Client: The target is protein canopy homolog 2 isoform X4 from Myxocyprinus asiaticus: MNRTPSCRALVDEMEWAISQIDPKKIIQTGSFRINPDGSQSVREVPFARSEGHLLELMEEVCEKMKDYGERVDPTTNRKTYVRHTSRDGTAMDLSDVAFDSRVNSSLKFACETIVEQHEDEIIEFFAHETDNVKDKLCSKRTADENTLRDHEEGLHQDVD

The starting minibinder is: RGRRRVMRLAEYYDITSSEAKELMELFSQLQVARQRGEGGREEYEALREKLRRLRRRIRERHRARQKEKKKKKQ

Structure prediction before any mutation:
């Protein structure tokens, strides 16, 4: 199975999960700083895009693949993957979407492979609010190719 | 690899030596099961479940300790 559809769903689910977190929520890092008066204060950072939170999201995100169905474009035979419910509660036309546990398992396995292989890159992208994460992480040359990232990016500069 | 993932988790959580060893073993076993493809799928899923349970235990212990620290500051 091509990993690109699972990669795009992975990014969608990560972005959604982050968006549901109160941006004012903080987490203590277990480190501290010494104030000018000699007192100590615990170092605190925003929770939503913290590496600890992103690691936990990445551990659970691939379970979301069970919520996806497969749509085949009858003109191009391209396969796309859609959730069976919308994010905003609006009705969705799912008449051309098939829900198959084998497809869900394949999406989940591909998702887990991507997470294992690209952990550092995923954390970097989401911690820094990188634009166009789908294109940067999930392009065929990034997800399927065995080439160096620098060479791959140089070949497709106009995609940005 | 699995060692780097354990070190990254240890930066944010109190992980015992026993838990770190178990995580290392699980990450290694998952890698092997994944490479076997379809033939290793059931073992892979069982290992993923074990990993999820272990990480949940570590996370919940961390959350409880952070909650206790907040109460002492009040």
């Amino acid at each position: 199975m091509n990993r690109t559809p699972s990669c795009r769903a992975l990014v969608d689910e990560m972005e959604w999960a982050i968006s549901q977190i109160d941006p004012k929520k903080i987490i203590q890092t277990g480190s501290f700083r010494i104030n000018p008066d000699g007192s100590q204060s615990v170092r605190e950072v925003p929770f939503a895009r913290s590496e600890g939170h992103l690691l936990e999201l990445m551990e659970e995100v691939c379970e979301k693949m069970k919520d996806y169905g497969e749509r085949v474009d009858p003109t191009t035979n391209r396969k796309t993957y859609v959730r069976h419910t919308s994010r905003d509660g609006t009705a969705m036309d799912l008449s051309d979407v098939a829900f198959d546990s084998r497809v869900n398992s394949s999406l989940k396995f591909a998702c887990e492979t991507i997470v294992e292989q690209h952990e550092d890159e995923i954390i970097e992208f989401f911690a820094h609010e990188t634009d166009n994460v789908k294109d940067k992480l999930c392009s065929k040359r990034t997800a399927d190719e065995n080439t160096l990232r620098d060479h791959e990016e140089g070949l497709h500069q106009d995609v940005d | 690899r699995g060692r780097r993932r354990v070190m990254r988790l240890a930066e944010y959580y109190d992980i015992t030596s026993s838990e770190a060893k178990e995580l290392m073993e699980l990450f290694s076993q998952l890698q092997v099961a994944r490479q076997r493809g379809e033939g290793g799928r059931e073992e892979y899923e069982a290992l993923r479940e074990k990993l999820r349970r272990l990480r949940r235990r570590i996370r919940e212990r961390h959350r409880a300790r952070q909650k206790e620290k907040k109460k002492k500051k009040q």

Consultant: All structures and outcomes here are computed predictions, plausible but untested by experiment.

Client: Is binding preserved, improved or reduced by the binder substitutions Arg4 to Tyr, Tyr44 to Arg and Arg52 to Ala? Arg4 salt-bridges target Asp120, Tyr44 contacts target Phe109 and Glu112, and Arg52 grazes target Glu59.

Consultant: Predicted binding is greatly reduced, so the starting design remains the parent. No reliable pose emerges, perhaps because a salt bridge and an aromatic contact are removed together.

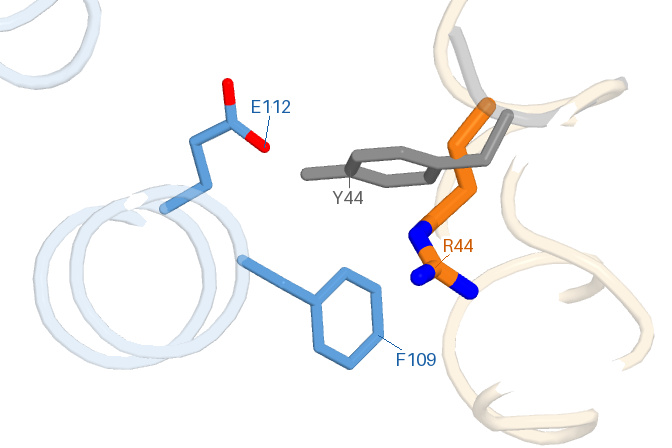
Tyr44 to Arg, overlaid on the parent's pose near target Phe109 and Glu112, with the old side chain gray, the new orange and target residues blue. Only one of the repeated predictions is pictured each time, with dashes for its possible hydrogen bonds; the discussion ignores those that don't recur across predictions.

Client: Do Arg5 to Lys, Tyr13 to Arg and Arg34 to Phe compromise recognition? Arg5 pairs with target Glu119, Tyr13 hydrogen-bonds to target Glu56, and Arg34 rests on target Phe109 and Thr113.

Consultant: Yes, predicted recognition suffers. The variant's placement is too uncertain to show why.

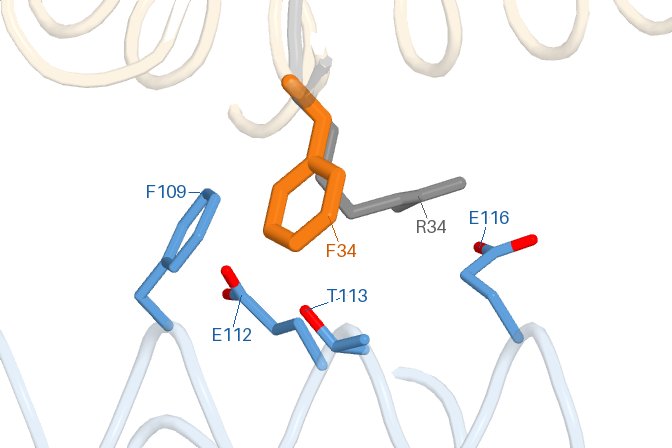
Arg34 to Phe, overlaid on the parent's pose near target Phe109 and Thr113.

Client: Would Arg41 to Tyr, Glu45 to Gly and Leu51 to Phe strengthen the grip? Arg41 lies against target Phe109, Glu45 sits near like-charged target Glu112, and Leu51 brushes target Glu59.

Consultant: No, the modelled grip weakens, with no dependable pose. Removing a likely repulsion seems insufficient in this combination.

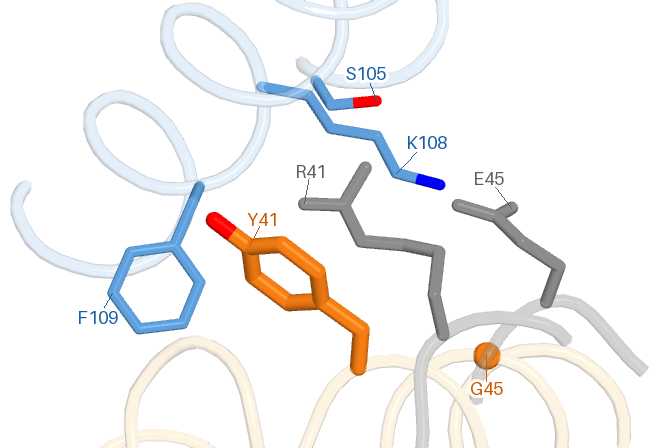
Arg41 to Tyr and Glu45 to Gly, near target Ser105, Lys108 and Phe109.

Client: What is the impact of Arg8 to Ala, Arg34 to Glu and Arg59 to Trp? Arg8 bridges target Glu51, Glu119 and Asp120, Arg34 touches target Phe109, and Arg59 pairs with target Glu56 and Glu60.

Consultant: Strongly negative, most likely. No convincing complex forms, probably because losing three arginines and adding a carboxylate suits this acidic surface poorly.

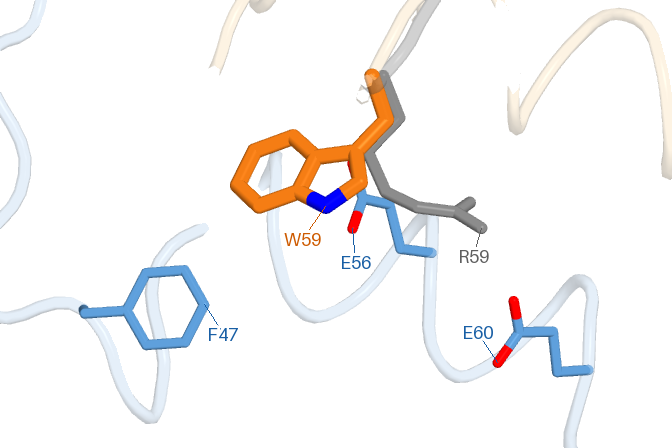
Arg59 to Trp, overlaid on the parent's pose near target Phe47, Glu56 and Glu60.

Client: Would you expect Leu9 to Pro, Tyr13 to Phe and Tyr44 to Leu to help engagement? Leu9 touches target Leu55, and the tyrosines hydrogen-bond to target Glu56 and Glu112.

Consultant: No, they should hinder it. The pose is unresolved. Proline may disrupt the first helix, and neither tyrosine replacement offers a hydroxyl.

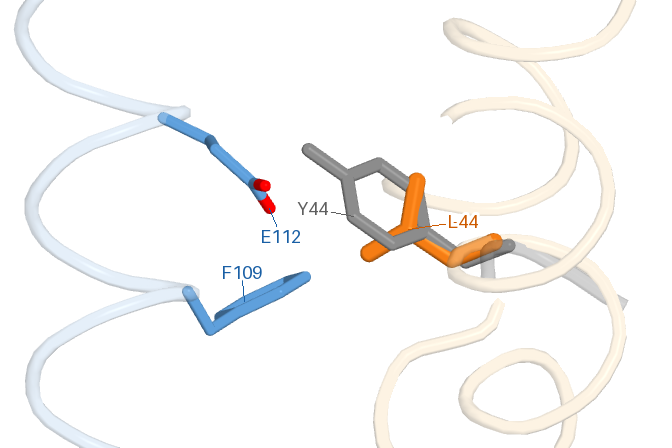
Tyr44 to Leu, overlaid on the parent's pose near target Phe109 and Glu112.

Client: Are Tyr12 to Val, Leu51 to Phe and Arg52 to Glu likely to make the binder stickier? Tyr12 covers target Gly52, while the others skim target Glu59.

Consultant: No, likely about unchanged, so the parent stays. Val12 touches target Gly52 and Leu55, and Phe51 meets target Glu59. That glutamate's salt bridge passes from binder Arg55 to Arg48, so gains and losses may cancel.

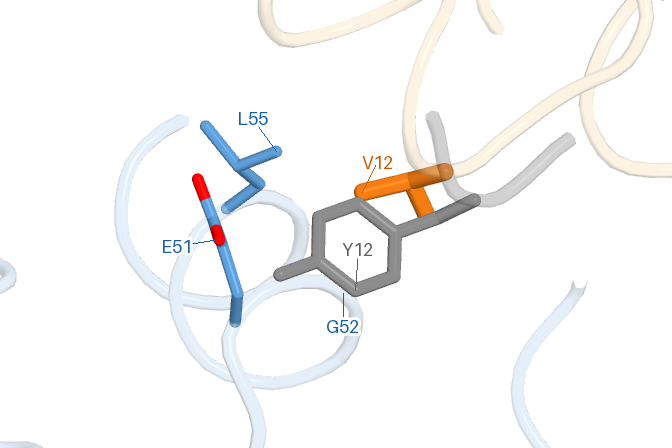
Tyr12 to Val, near target Glu51, Gly52 and Leu55.

Client: Is binding preserved, improved or reduced after Arg5 to Gly, Arg41 to Glu and Glu45 to Gln? They neighbor target Glu119, Phe109 and Glu112, respectively.

Consultant: Sharply reduced, the prediction says, with no trustworthy pose. Losing positive charge may hurt, and glycine could loosen the helix.

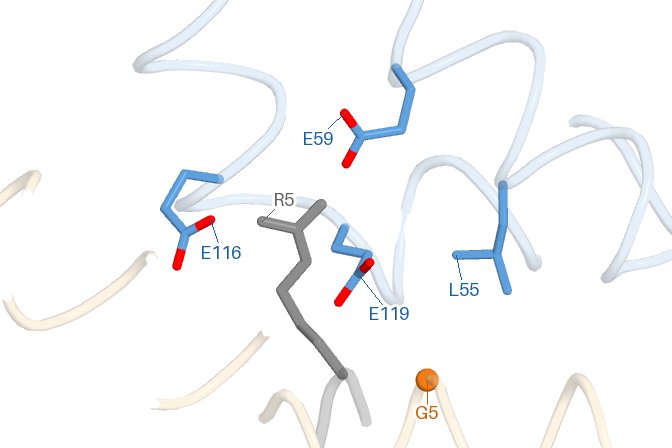
Arg5 to Gly, near target Glu116 and Glu119.

Client: Do Arg41 to Phe, Arg52 to Lys and Arg65 to Gln compromise recognition? Arg41 contacts target Phe109, Arg52 scarcely reaches target Glu59, and Arg65 has no lasting partner.

Consultant: No, predicted recognition improves, and this variant becomes the parent. Phe41 rests on target Phe109, Lys52 salt-bridges target Glu63, and Gln65 stays unengaged. Either the aromatic pairing or the new bridge could be responsible.

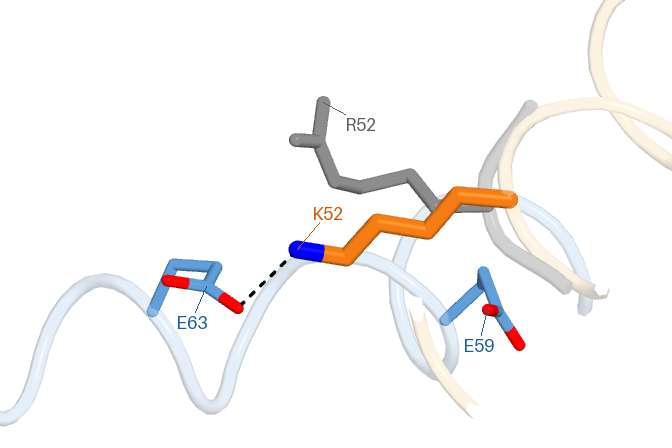
Arg52 to Lys, near target Glu59 and Glu63.

Client: Would Arg48 to Gln and Lys50 to Gln tighten the grip? Arg48 salt-bridges target Glu112, while Lys50 makes no regular contact.

Consultant: No, computed binding stays roughly level, and the parent is kept. Gln48 still touches target Glu112 and hydrogen-bonds to target Glu116, perhaps offsetting the lost bridge.

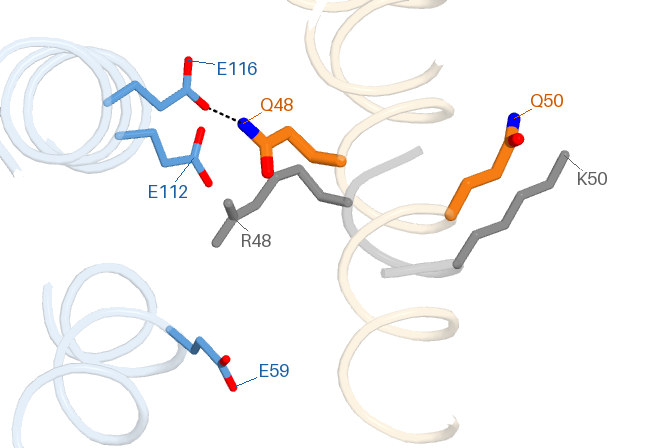
Arg48 to Gln and Lys50 to Gln, near target Glu59, Glu112 and Glu116.

Client: How would you describe the impact of Leu9 to Arg and Gln31 to Glu? Leu9 now only grazes target Leu55, and Gln31 is unengaged.

Consultant: Strongly positive, most likely, and both carry forward into the parent. Arg9 lies along target Leu55 and bridges target Glu59 and Glu119, while Glu31 finds no partner. Arginine plausibly fits because its hydrocarbon stem covers the leucine and its charged tip reaches the acids, though it is not tested alone.

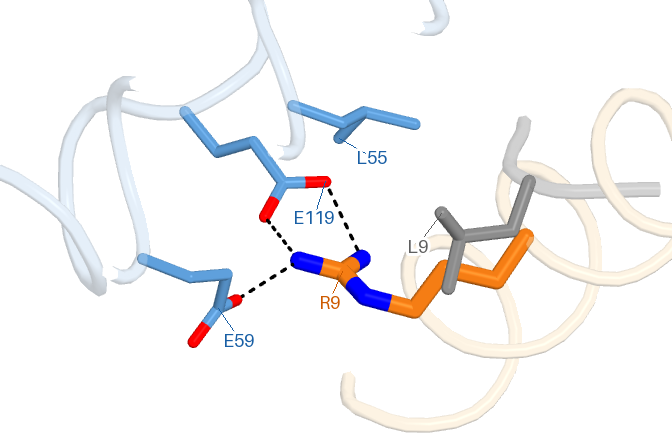
Leu9 to Arg, near target Leu55, Glu59 and Glu119.

Client: Should Arg5 to Gln, Leu30 to Arg and Glu42 to Asn help engagement? Arg5 touches target Glu116 and bridges target Glu119; the others lack stable contacts.

Consultant: No, they should hinder it severely. Gln5 touches target Glu119 and Arg30 bridges target Glu116, but the binder shifts and its Arg34 leaves target Phe109. The rearrangement may outweigh the new bridge.

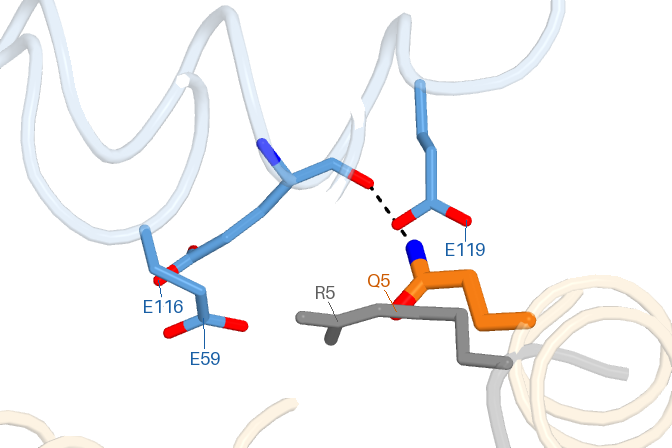
Arg5 to Gln, near target Glu59, Glu116 and Glu119.

Client: Is the binder likely stickier with Arg5 to Gln, Ser18 to Ala and Glu45 to Met? Arg5 pairs with target Glu119, Ser18 is unengaged, and Glu45 lies near target Glu112.

Consultant: No, likely less sticky. Gln5 hydrogen-bonds to target Glu116's backbone, and Met45 reaches target Phe109. In the shifted pose, binder Arg34 loses that ring and binder Tyr44 moves its hydrogen bond from target Glu112 to Glu116, possibly a poor trade.

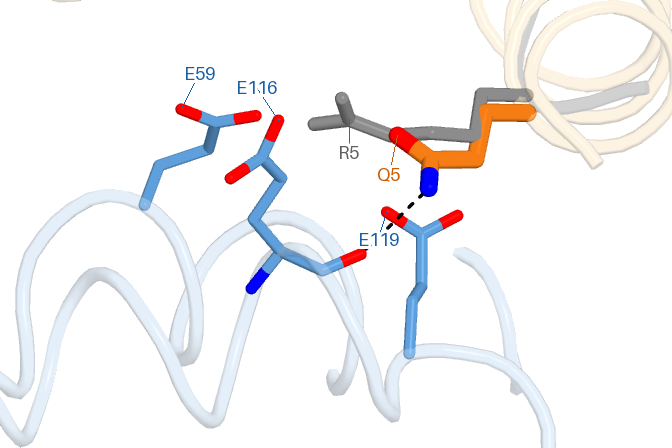
Arg5 to Gln, with target Glu59, Glu116 and Glu119.

Client: Do Leu30 to Arg and Leu51 to Arg preserve, improve or reduce binding? Neither leucine consistently touches the target.

Consultant: They greatly reduce predicted binding. Both arginines bridge target Glu116, but the pose moves and binder Tyr12 loses target Glu51. Converging on one glutamate may pull the binder out of alignment.

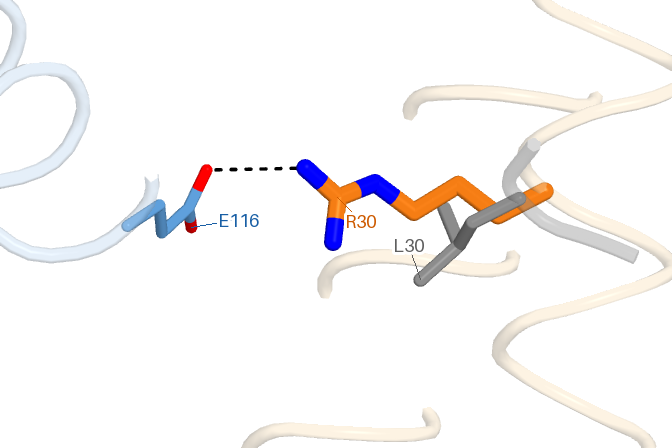
Leu30 to Arg near target Glu116, with the parent overlaid on the variant's pose.

Client: Is recognition compromised by Arg5 to Gln with Leu51 to Arg? Arg5 contacts target Glu116 and Glu119, while Leu51 has no regular partner.

Consultant: Yes, it is predicted to suffer. Gln5 bonds to target Glu116's backbone and Arg51 bridges its side chain. The binder shifts, separating its Arg34 from target Phe109 and its Tyr44 from target Glu112, which may explain the decline.

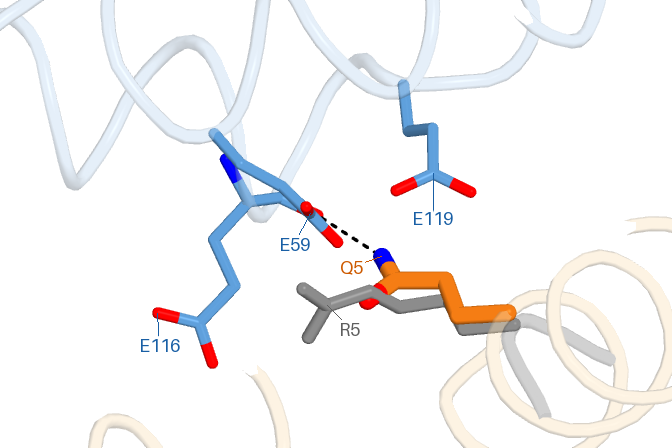
Arg5 to Gln, beside target Glu59, Glu116 and Glu119.

Client: Would Arg4 to Tyr, Tyr12 to Met and Tyr44 to Phe strengthen the grip? Arg4 bridges target Asp120, and the tyrosines hydrogen-bond to target Glu51 and Glu112.

Consultant: No, the expected grip is much weaker. Tyr4 hardly reaches target Asp120, Met12 touches target Glu51, and Phe44 lies against target Phe109, Glu112, Thr113 and Glu116 in an altered pose. Broader packing apparently cannot replace the lost polar links.

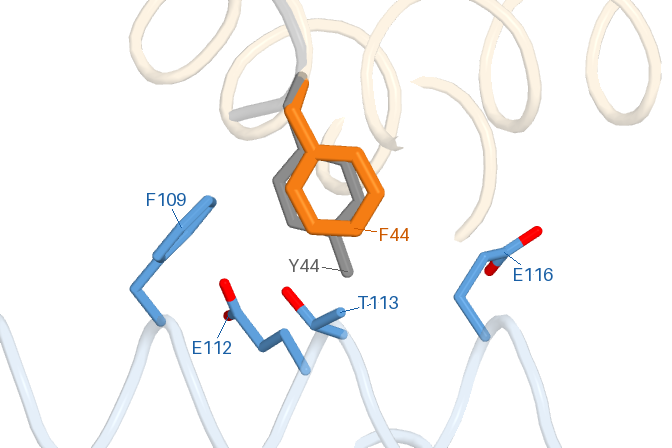
Tyr44 to Phe near target Phe109 and Glu112, with the parent overlaid on the variant's pose.

Client: What impact do Arg9 to Val, Phe41 to Tyr and Lys52 to His have? Arg9 bridges target Glu59 and Glu119, Phe41 meets target Phe109, and Lys52 now just brushes target Glu63.

Consultant: Very negative, most likely, with no credible pose. Valine cannot form Arg9's bridges, a plausible cause, although the other substitutions may contribute.

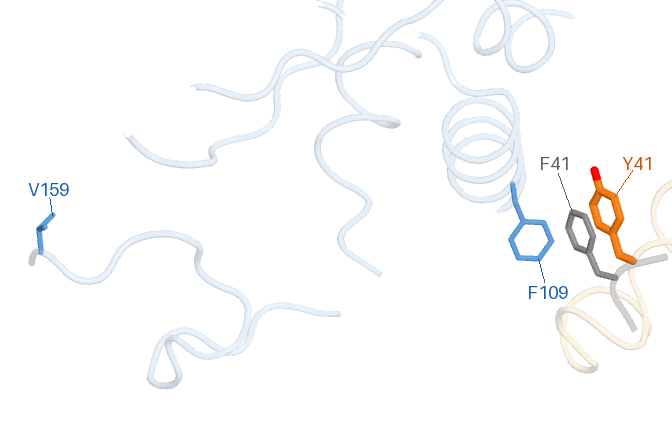
Phe41 to Tyr, near target Phe109 and Val159.

Client: Would you expect Gly2 to Leu, Arg5 to Gln and Ile15 to Met to help engagement? Only Arg5 has steady contacts, with target Glu116 and Glu119.

Consultant: Yes, they should help, and this variant becomes the parent. Gln5 bonds to target Glu116's backbone and touches target Glu119, while binder Tyr12 switches from target Glu51 to Glu56. Leu2 and Met15 stay unengaged, though leucine might steady the helix. Gln5 also appears in poorer variants, so its contacts alone do not explain the gain.

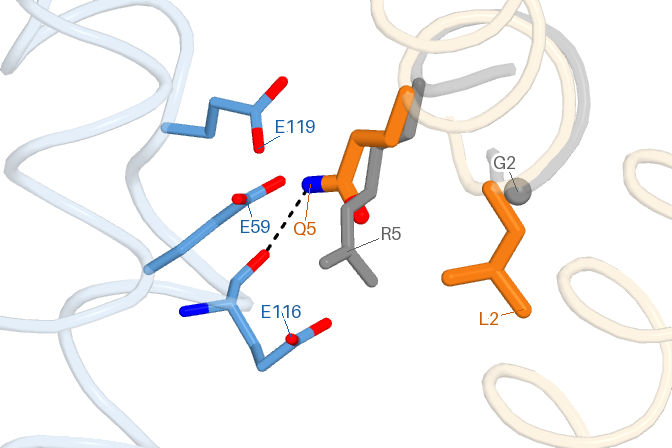
Arg5 to Gln and Gly2 to Leu, with target Glu59, Glu116 and Glu119.

Client: Which design is best overall?

Consultant: That variant, which has a confidently modelled interface and is predicted to far outperform the start: RLRRQVMRRAEYYDMTSSEAKELMELFSQLEVARQRGEGGFEEYEALREKLKRLRRRIRERHRAQQKEKKKKKQ

It carries Gly2 to Leu, Arg5 to Gln, Leu9 to Arg, Ile15 to Met, Gln31 to Glu, Arg41 to Phe, Arg52 to Lys and Arg65 to Gln.

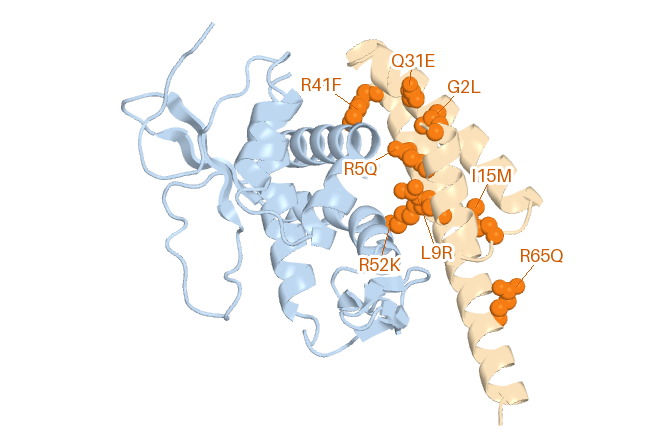
The final complex, with the target pale blue, the binder pale orange and substituted side chains as orange spheres.

Client: What does this target want from a binder?

Consultant: The predictions favor well-placed positive charge against its acidic helices. Binder Arg4, Arg8 and Arg9 collectively pair with target Glu51, Glu59, Glu119 and Asp120, with the latter two arginines also covering target Leu55. Binder Arg59 pairs with target Glu60, and binder Tyr13 and Arg55 hold target Glu59.

Around target Phe109, they favor packing from binder Arg34, Phe41 and Tyr44, with the tyrosine hydrogen-bonding to target Glu112. Binder positions 12 and 48 seem more tolerant, accepting valine and glutamine respectively, while glutamine at position 5 depends on its accompanying substitutions.

They disfavor variants that strip several interface arginines, put proline in the first helix, replace binder Tyr44, or add arginine at binder position 30 or 51. Those changes all come in combinations, so individual blame is uncertain, but an extra salt bridge seems a poor bargain when it displaces existing contacts.